A long helix with exposed nonpolar side chains, interrupted by charged ones, poses two chemical tasks: a binder has to cover an extended hydrophobic surface while accommodating the charges along its edges. The site considered here, on a nonstructural protein from unclassified Microviridae, was such a helix together with nearby loops.

The target sequence was: MLTKDLFKVRPLDAEEGNFIITIGNHLATERKFNSAKEAQIFIESRDWDLIMSLIYACIEAREMELDDMAKQLQEQNKEEEKK

The starting design was a three-helix minibinder of 94 residues: SKSAKEELMEIIEEDIKEYKKKLKDLEDWAKRKRASPSSSSSSSKKQIEQAEKVIDKIKEFLEELDLMLKKLEEADKDPEGFAEYIREQLRRRQ

The two are predicted to dock like this:
């Protein structure tokens, strides 16, 4: 388990009692919890899985950005070849 | 079976290989385009400039992947350094 508290348990709505797990300003998971204790147990048992999901999302976002740039370049090159 | 860390490191290593190939192919294309007799045209210069922007972005991504791989390799021995690396990534996304 990491030595510093990266994850925080937050109420989704103070009136509903639903809880979420955040890392910084981001959701660590889409899963919601019925109690803060349940969310904390999830963090303590799966902190690496939560970090892995964040890292996967970061990598995928960058891959998509680069793929979009490459497609735009290919389309521009095809248009210039036709001229 | 295989740890989450090990699975992520394999994905990163495969991405490094893939994007190094894409980088080389694009650099080779840009080199050929510059050597072409038509390279002085405004449209050819524009294509080359746009390719160089993509090249730069791929280089940035490769540097990010190399650092990420290194931090994952060191995470068990330096968990505080890994946690700080993760916090830094989150700040950049705000």
């Amino acid at each position: 388990m990491l030595t510093k508290d990266l994850f925080k348990v937050r109420p989704l709505d103070a009136e509903e009692g639903n809880f979420i797990i955040t890392i910084g300003n981001h959701l660590a998971t889409e899963r919601k919890f019925n109690s803060a204790k349940e969310a904390q147990i999830f963090i303590e048992s799966r902190d690496w899985d939560l970090i892995m999901s964040l890292i996967y999302a970061c990598i995928e976002a960058r891959e998509m950005e680069l793929d979009d740039m490459a497609k735009q370049l290919q389309e521009q090159n095809k248009e210039e070849e036709k001229k | 079976s295989k740890s989450a860390k090990e699975e992520l490191m394999e994905i990163i290593e495969e991405d490094i290989k893939e994007y190094k190939k894409k980088l080389k192919d694009l650099e080779d294309w840009a080199k050929r385009k510059r050597a072409s007799p038509s390279s002085s045209s405004s449209s050819s210069k524009k294509q080359i400039e746009q390719a160089e922007k993509v090249i730069d972005k791929i280089k940035e991504f490769l540097e990010e992947l190399d650092l990420m791989l290194k931090k994952l390799e060191e995470a068990d021995k330096d968990p505080e350094g890994f946690a700080e690396y993760i916090r830094e990534q989150l700040r950049r996304r705000q």

All structures and binding effects below, however plausible, were computed rather than measured. Each mutant was made from the best design so far, called the template, and compared with it.

With V54L and A83S, predicted affinity increased, and this mutant became the template. In binder helix 2, V54 had rested against target M69; the longer leucine also reached L66 and A70, plausibly covering more nonpolar surface. In helix 3, S83 only grazed target L2, T3 and L6, while binder R87 gained a hydrogen bond to target T3. Neither substitution was tested alone.

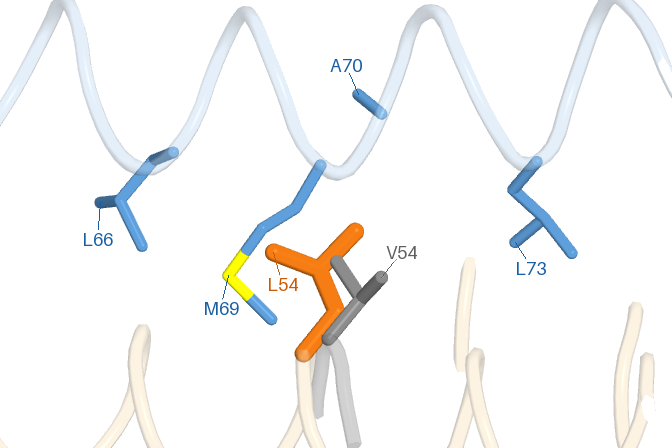
V54L is shown with the old side chain in gray, the new one in orange, and target L66, M69, A70 and L73 in blue. The close-ups each come from a single predicted structure, whose polar contacts are dashed; the text follows the consensus of the predictions, so the two can differ.

K5Q with R93L left predicted affinity about unchanged, so the template stayed. Binder Q5 met target W48, and L93 extended the arginine's contact with target C58 to H26 and A57. Binder R87 lost its hydrogen bond to target T3, which may have offset the added packing.

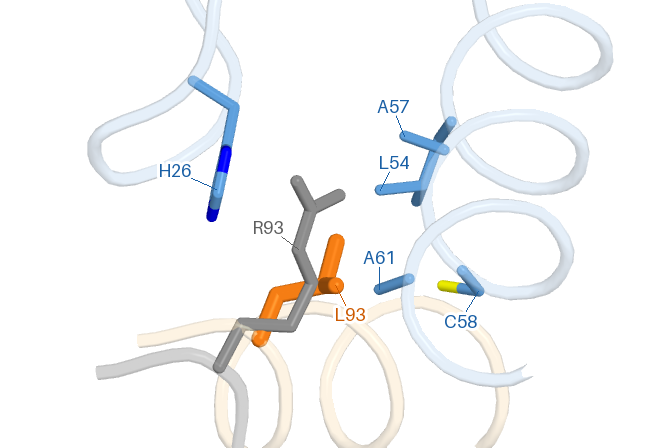
R93L is shown beside target H26, L54, A57, C58 and A61.

The K5T, K57I mutant scored far below the template. Binder K5 had only brushed target M52, while K57 had lain against target M69, near the like charge of target R62. Removing that repulsion might have seemed helpful, but the mutant could not be placed reliably on the target, leaving the result unexplained.

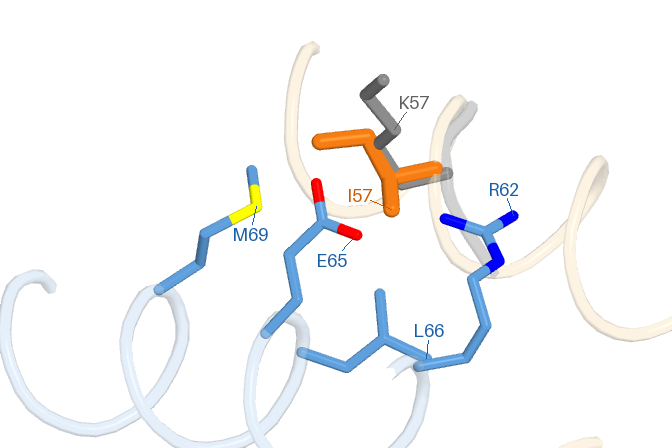
K57I is overlaid on the earlier pose, with target R62, E65, L66 and M69.

Combining Q47D, L54V and F61L was computed to be strongly unfavorable, and no dependable binding geometry emerged. Binder Q47 had hydrogen-bonded to the backbone of target Q76, and binder F61 had covered target R62, E63 and L66. Shrinking binder residues 54 and 61 together may have uncovered target L66 from both sides.

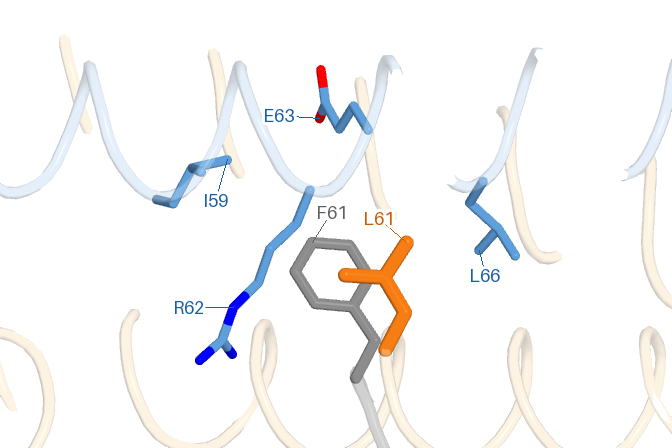
F61L is shown among target I59, R62, E63 and L66.

For E7H with L90R, predicted affinity fell sharply, and the binder's placement became uncertain. Binder E7 had made no consistent contact, whereas L90 had sat against target I23 and L54. Putting a charge into that hydrophobic patch was the likelier cause, since stripping water from arginine is costly.

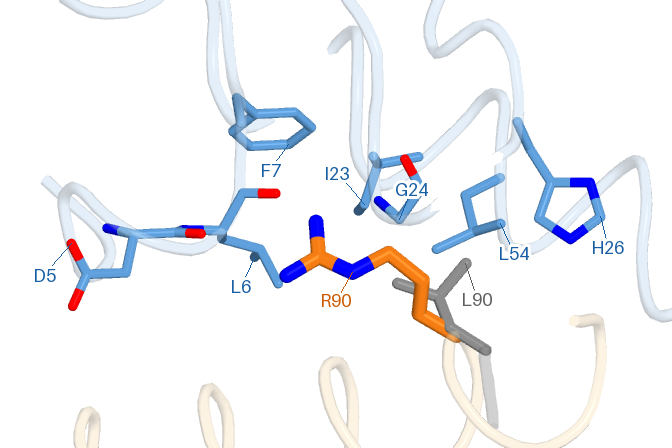
L90R is overlaid on the earlier pose, with target D5, L6, F7, I23, G24, H26 and L54.

Y19Q with I86L gave a poorer predicted binder. In helix 1, Y19 had lain across target E63 and L66, but glutamine scarcely reached L66. Binder L86 kept the isoleucine's contacts with target L6, I51 and I55 and added target L54, which binder L90 relinquished. Losing the broad aromatic ring may have mattered, although the two effects were not separated.

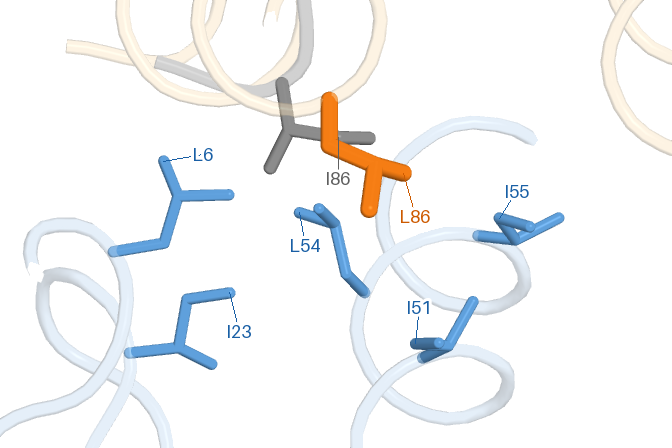
I86L is shown with target L6, I23, I51, L54 and I55.

A51Y, E64D and Q89L together raised predicted affinity and were carried forward. Binder A51 had hardly reached target L73; tyrosine lay against L73 and N77 and hydrogen-bonded to the latter, a reasonable match for a partly polar surface. Binder D64 preserved the salt bridge to target R62, and L89 made light contact with target I55 and C58, where glutamine had made no lasting contact.

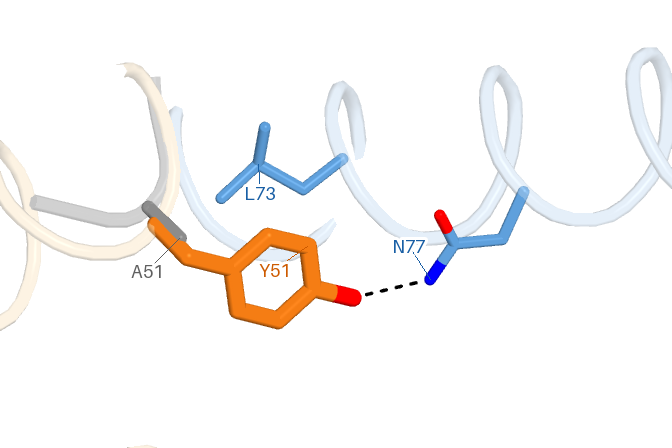
A51Y is shown next to target L73 and N77.

After M68F and A75P, predicted affinity decreased greatly. Binder F68 added target C58 to the methionine's partners, I55 and I59, and binder P75 newly engaged target W48. However, the binder shifted, separating its F82 from target L2 and its I86 from target L6. A bulky ring or a proline within helix 2 could have disturbed the overall fit despite these local gains.

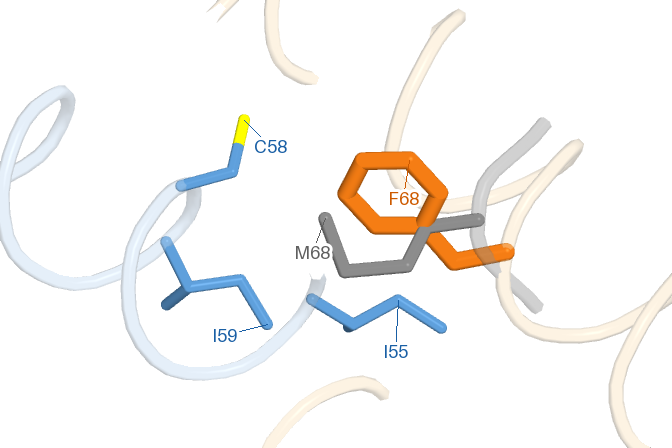
M68F is shown near target I55, C58 and I59, with the old binder overlaid on the new pose.

F61I with A75I made a much poorer predicted binder, with no trustworthy model of the complex. One substitution removed the ring lying over target R62, E63 and L66; the other enlarged an alanine that had no regular target partner. Both put β-branched residues into helix 2, and this mutant could not distinguish their effects.

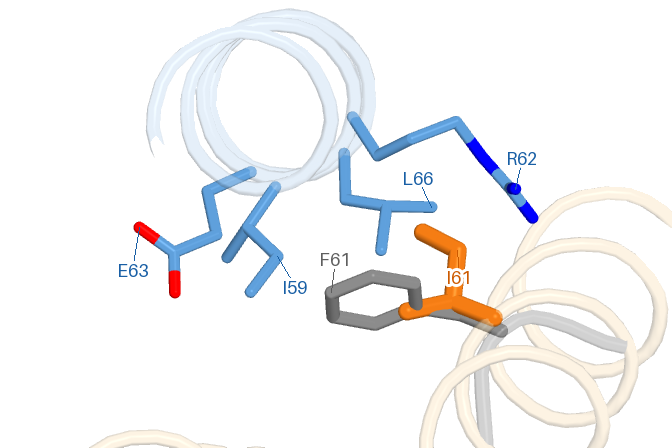
F61I is overlaid on the earlier pose, with target I59, R62, E63 and L66.

The Y51H, L90A mutant scored above the template and replaced it. Histidine retained the packing against target L73 and the hydrogen bond to target N77, so a smaller polar ring apparently sufficed. Binder A90 gave up target L54 but still touched I23, and its backbone hydrogen-bonded to target H26. The small side chain may have let helix 3 approach that loop more closely.

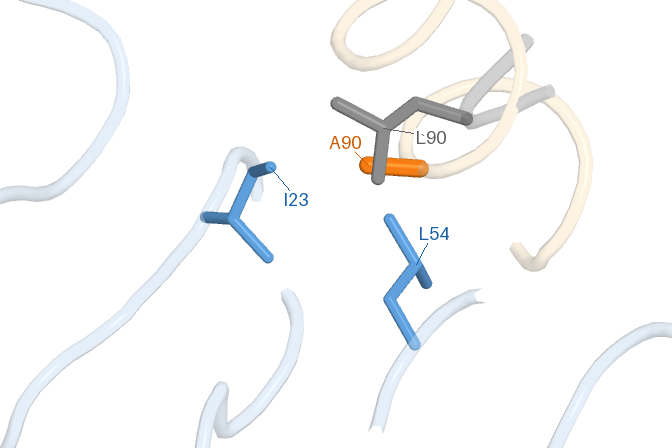
L90A is shown beside target I23 and L54.

D15R, W29M and I86L were computed to be roughly neutral together and were not kept. Binder R15 turned a like-charge pairing with target E63 into a salt bridge, residue 29 remained without a steady partner, and binder L86 exchanged target I23 for L54. Losses elsewhere, including the hydrogen bond from binder H51 to target N77, may have cancelled any electrostatic gain.

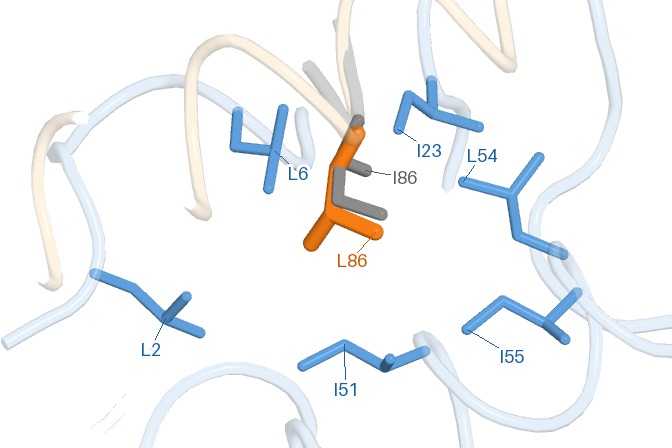
I86L is shown among target L2, L6, I23, I51, L54 and I55.

With A4L, I11M and I12K, predicted affinity fell steeply, and no reliable arrangement was found. These helix 1 positions had faced target M52, Y56 and, more distantly, I59, respectively. A lysine beside that nonpolar stripe was one plausible liability, and crowding by the other new side chains was another.

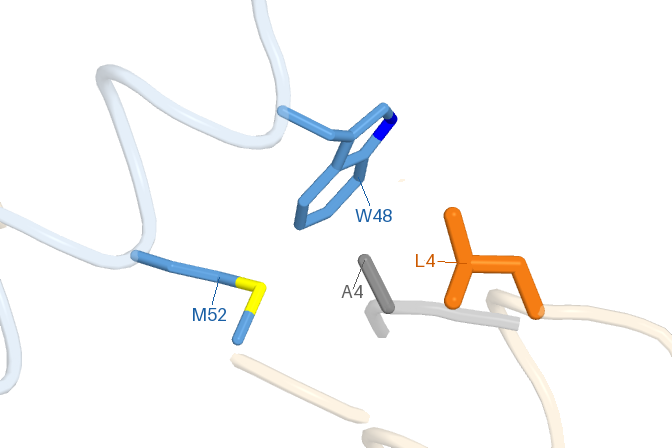
A4L is overlaid on the earlier pose, with target W48 and M52.

Pairing A4L with L72V produced a mutant that scored level with the template, which was retained. Binder L4 reached target W48 as well as M52, and V72 kept the leucine's contact with target W48. Leucine was thus tolerated at position 4, pointing to I11M or I12K as the likelier problem in the preceding mutant.

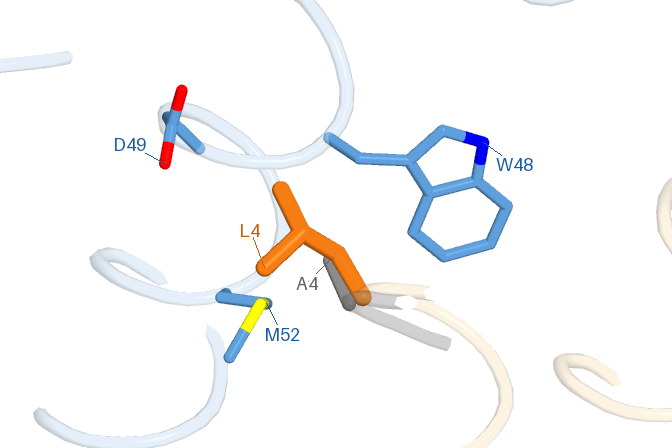
A4L is shown with target W48, D49 and M52.

F61R with F82W was computed to be highly unfavorable, leaving the binding mode unresolved. Arginine at binder position 61 would have replaced a nonpolar ring with a positive charge beside target R62. Binder F82 had nestled among target L2, W48 and I51, where tryptophan may have been too large. Either could have been responsible.

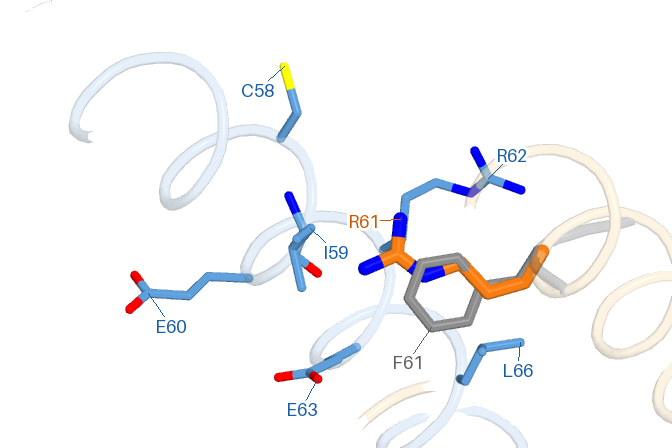
F61R is overlaid on the earlier pose, with target C58, I59, E60, R62, E63 and L66.

When I86L and R93L were combined, predicted affinity rose, and both entered the template. Binder L86 again traded target I23 for L54 while keeping L6, I51 and I55. Binder residue 93 moved from target L54 to H26, retaining A57 and C58, and binder L89 settled against target L54 and C58. Both substitutions had appeared in mutants that brought no gain, so their value seemed to depend on the surrounding sequence.

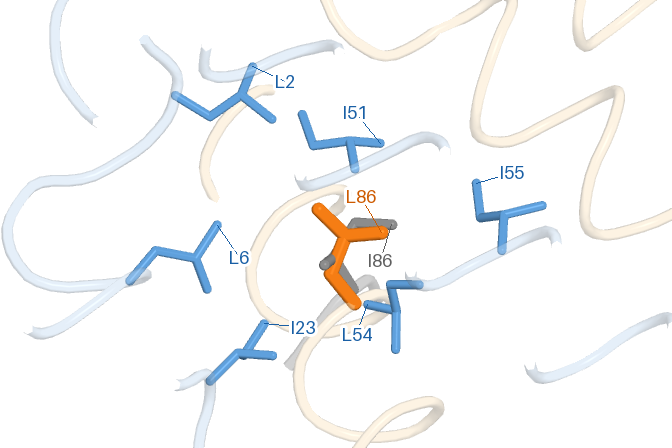
I86L is shown against target L2, L6, I23, I51, L54 and I55.

D15E with F61I yielded a comparable predicted binder and was not adopted. Binder E15 reached target I59 but remained near the like charge of target E63. Binder I61 held target R62 and L66 while losing E63. An aromatic ring was therefore dispensable here, which cast suspicion on A75I in the earlier F61I mutant, although the templates differed.

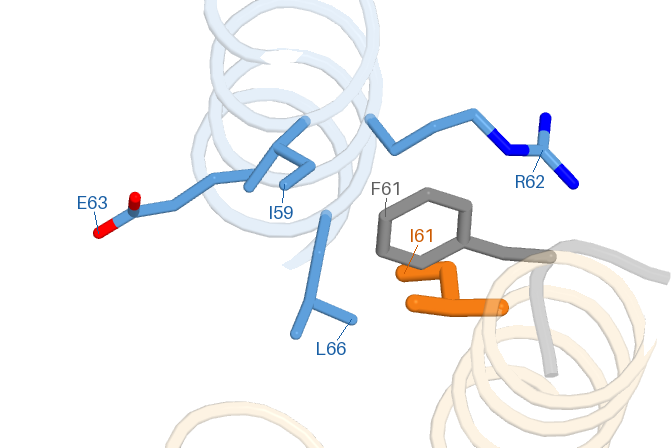
F61I is shown with target I59, R62, E63 and L66.

The E60A, F82R, R87S mutant scored far below the template. Binder residue 60 stayed peripheral, near target R62, but R82 lost the phenylalanine's hold on target L2, W48 and I51, and S87 lost the arginine's contact with target L6. The binder also shifted, possibly because a charged residue could not anchor helix 3 in that hydrophobic cluster.

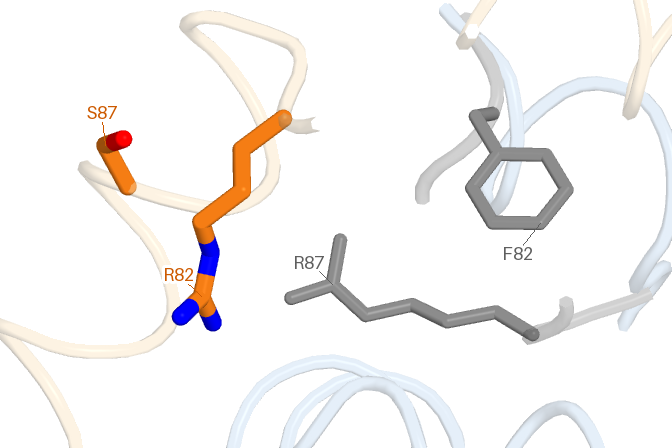
F82R and R87S are shown with the old binder overlaid on the new pose and no target residue close enough to draw.

K22M with L93I caused a large decrease in predicted affinity. Binder K22 had formed a salt bridge with target D67, whereas methionine merely brushed target A70. Binder I93 kept target H26 and C58, swapped A57 for L54, and made a backbone hydrogen bond to H26. The missing ion pair offered a simple explanation, but the altered branching could also have contributed.

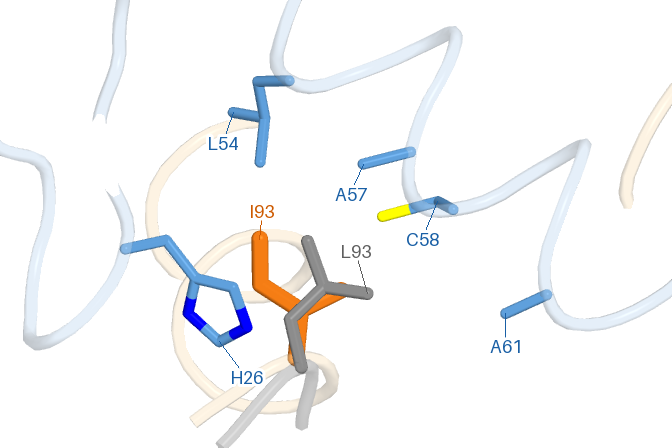
L93I is shown beside target H26, L54, A57, C58 and A61.

With Q47R and L72A, predicted affinity fell a long way. Binder R47 kept the hydrogen bond to target N77 and reached E80, but A72 lost the leucine's contact with target W48. Since valine had preserved that contact and been tolerated, alanine was probably too short, though Q47R could not be excluded.

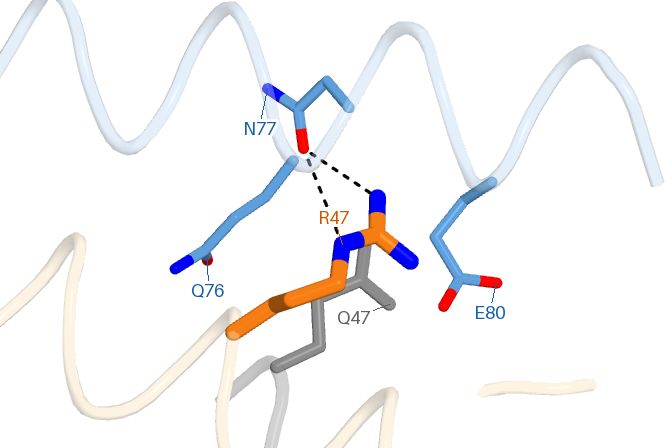
Q47R is shown near target Q76, N77 and E80.

The best design overall was the template established by I86L and R93L. Relative to the start, it carried A51H, V54L, E64D, A83S, I86L, Q89L, L90A and R93L, and it was a far better predicted binder, with a confidently modelled interface.

Its sequence was: SKSAKEELMEIIEEDIKEYKKKLKDLEDWAKRKRASPSSSSSSSKKQIEQHEKLIDKIKEFLEDLDLMLKKLEEADKDPEGFSEYLRELARRLQ

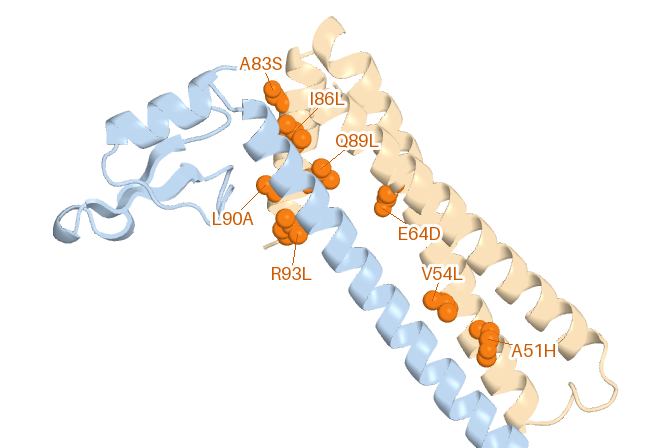
The final complex is shown with the target in pale blue, the binder in pale orange, and side chains that differ from the start as orange spheres.

Because substitutions came in groups, preferences at single positions remained inferences. The predictions favored nonpolar coverage along the target helix: binder F82 and a leucine or valine at 72 around target W48; binder L8, I11, I12 and M68 along target M52, I55, Y56 and I59; and binder leucines at 86, 89 and 93 over the patch around target L54 and C58. A small residue at binder 90 suited the loop at target I23. Farther along, phenylalanine or isoleucine at binder 61, with binder Y19 and L54, covered the stretch from target R62 to L73.

At the polar margins, the predictions favored a hydrogen-bonding ring at binder 51 for target N77, an acidic residue at binder 64 for target R62, and lysine at binder 22 for target D67. They disfavored mutants that put positive charge at binder 12, 61, 82 or 90, added bulk at 68, 75 or 82, replaced K57 with isoleucine, or trimmed position 72 to alanine.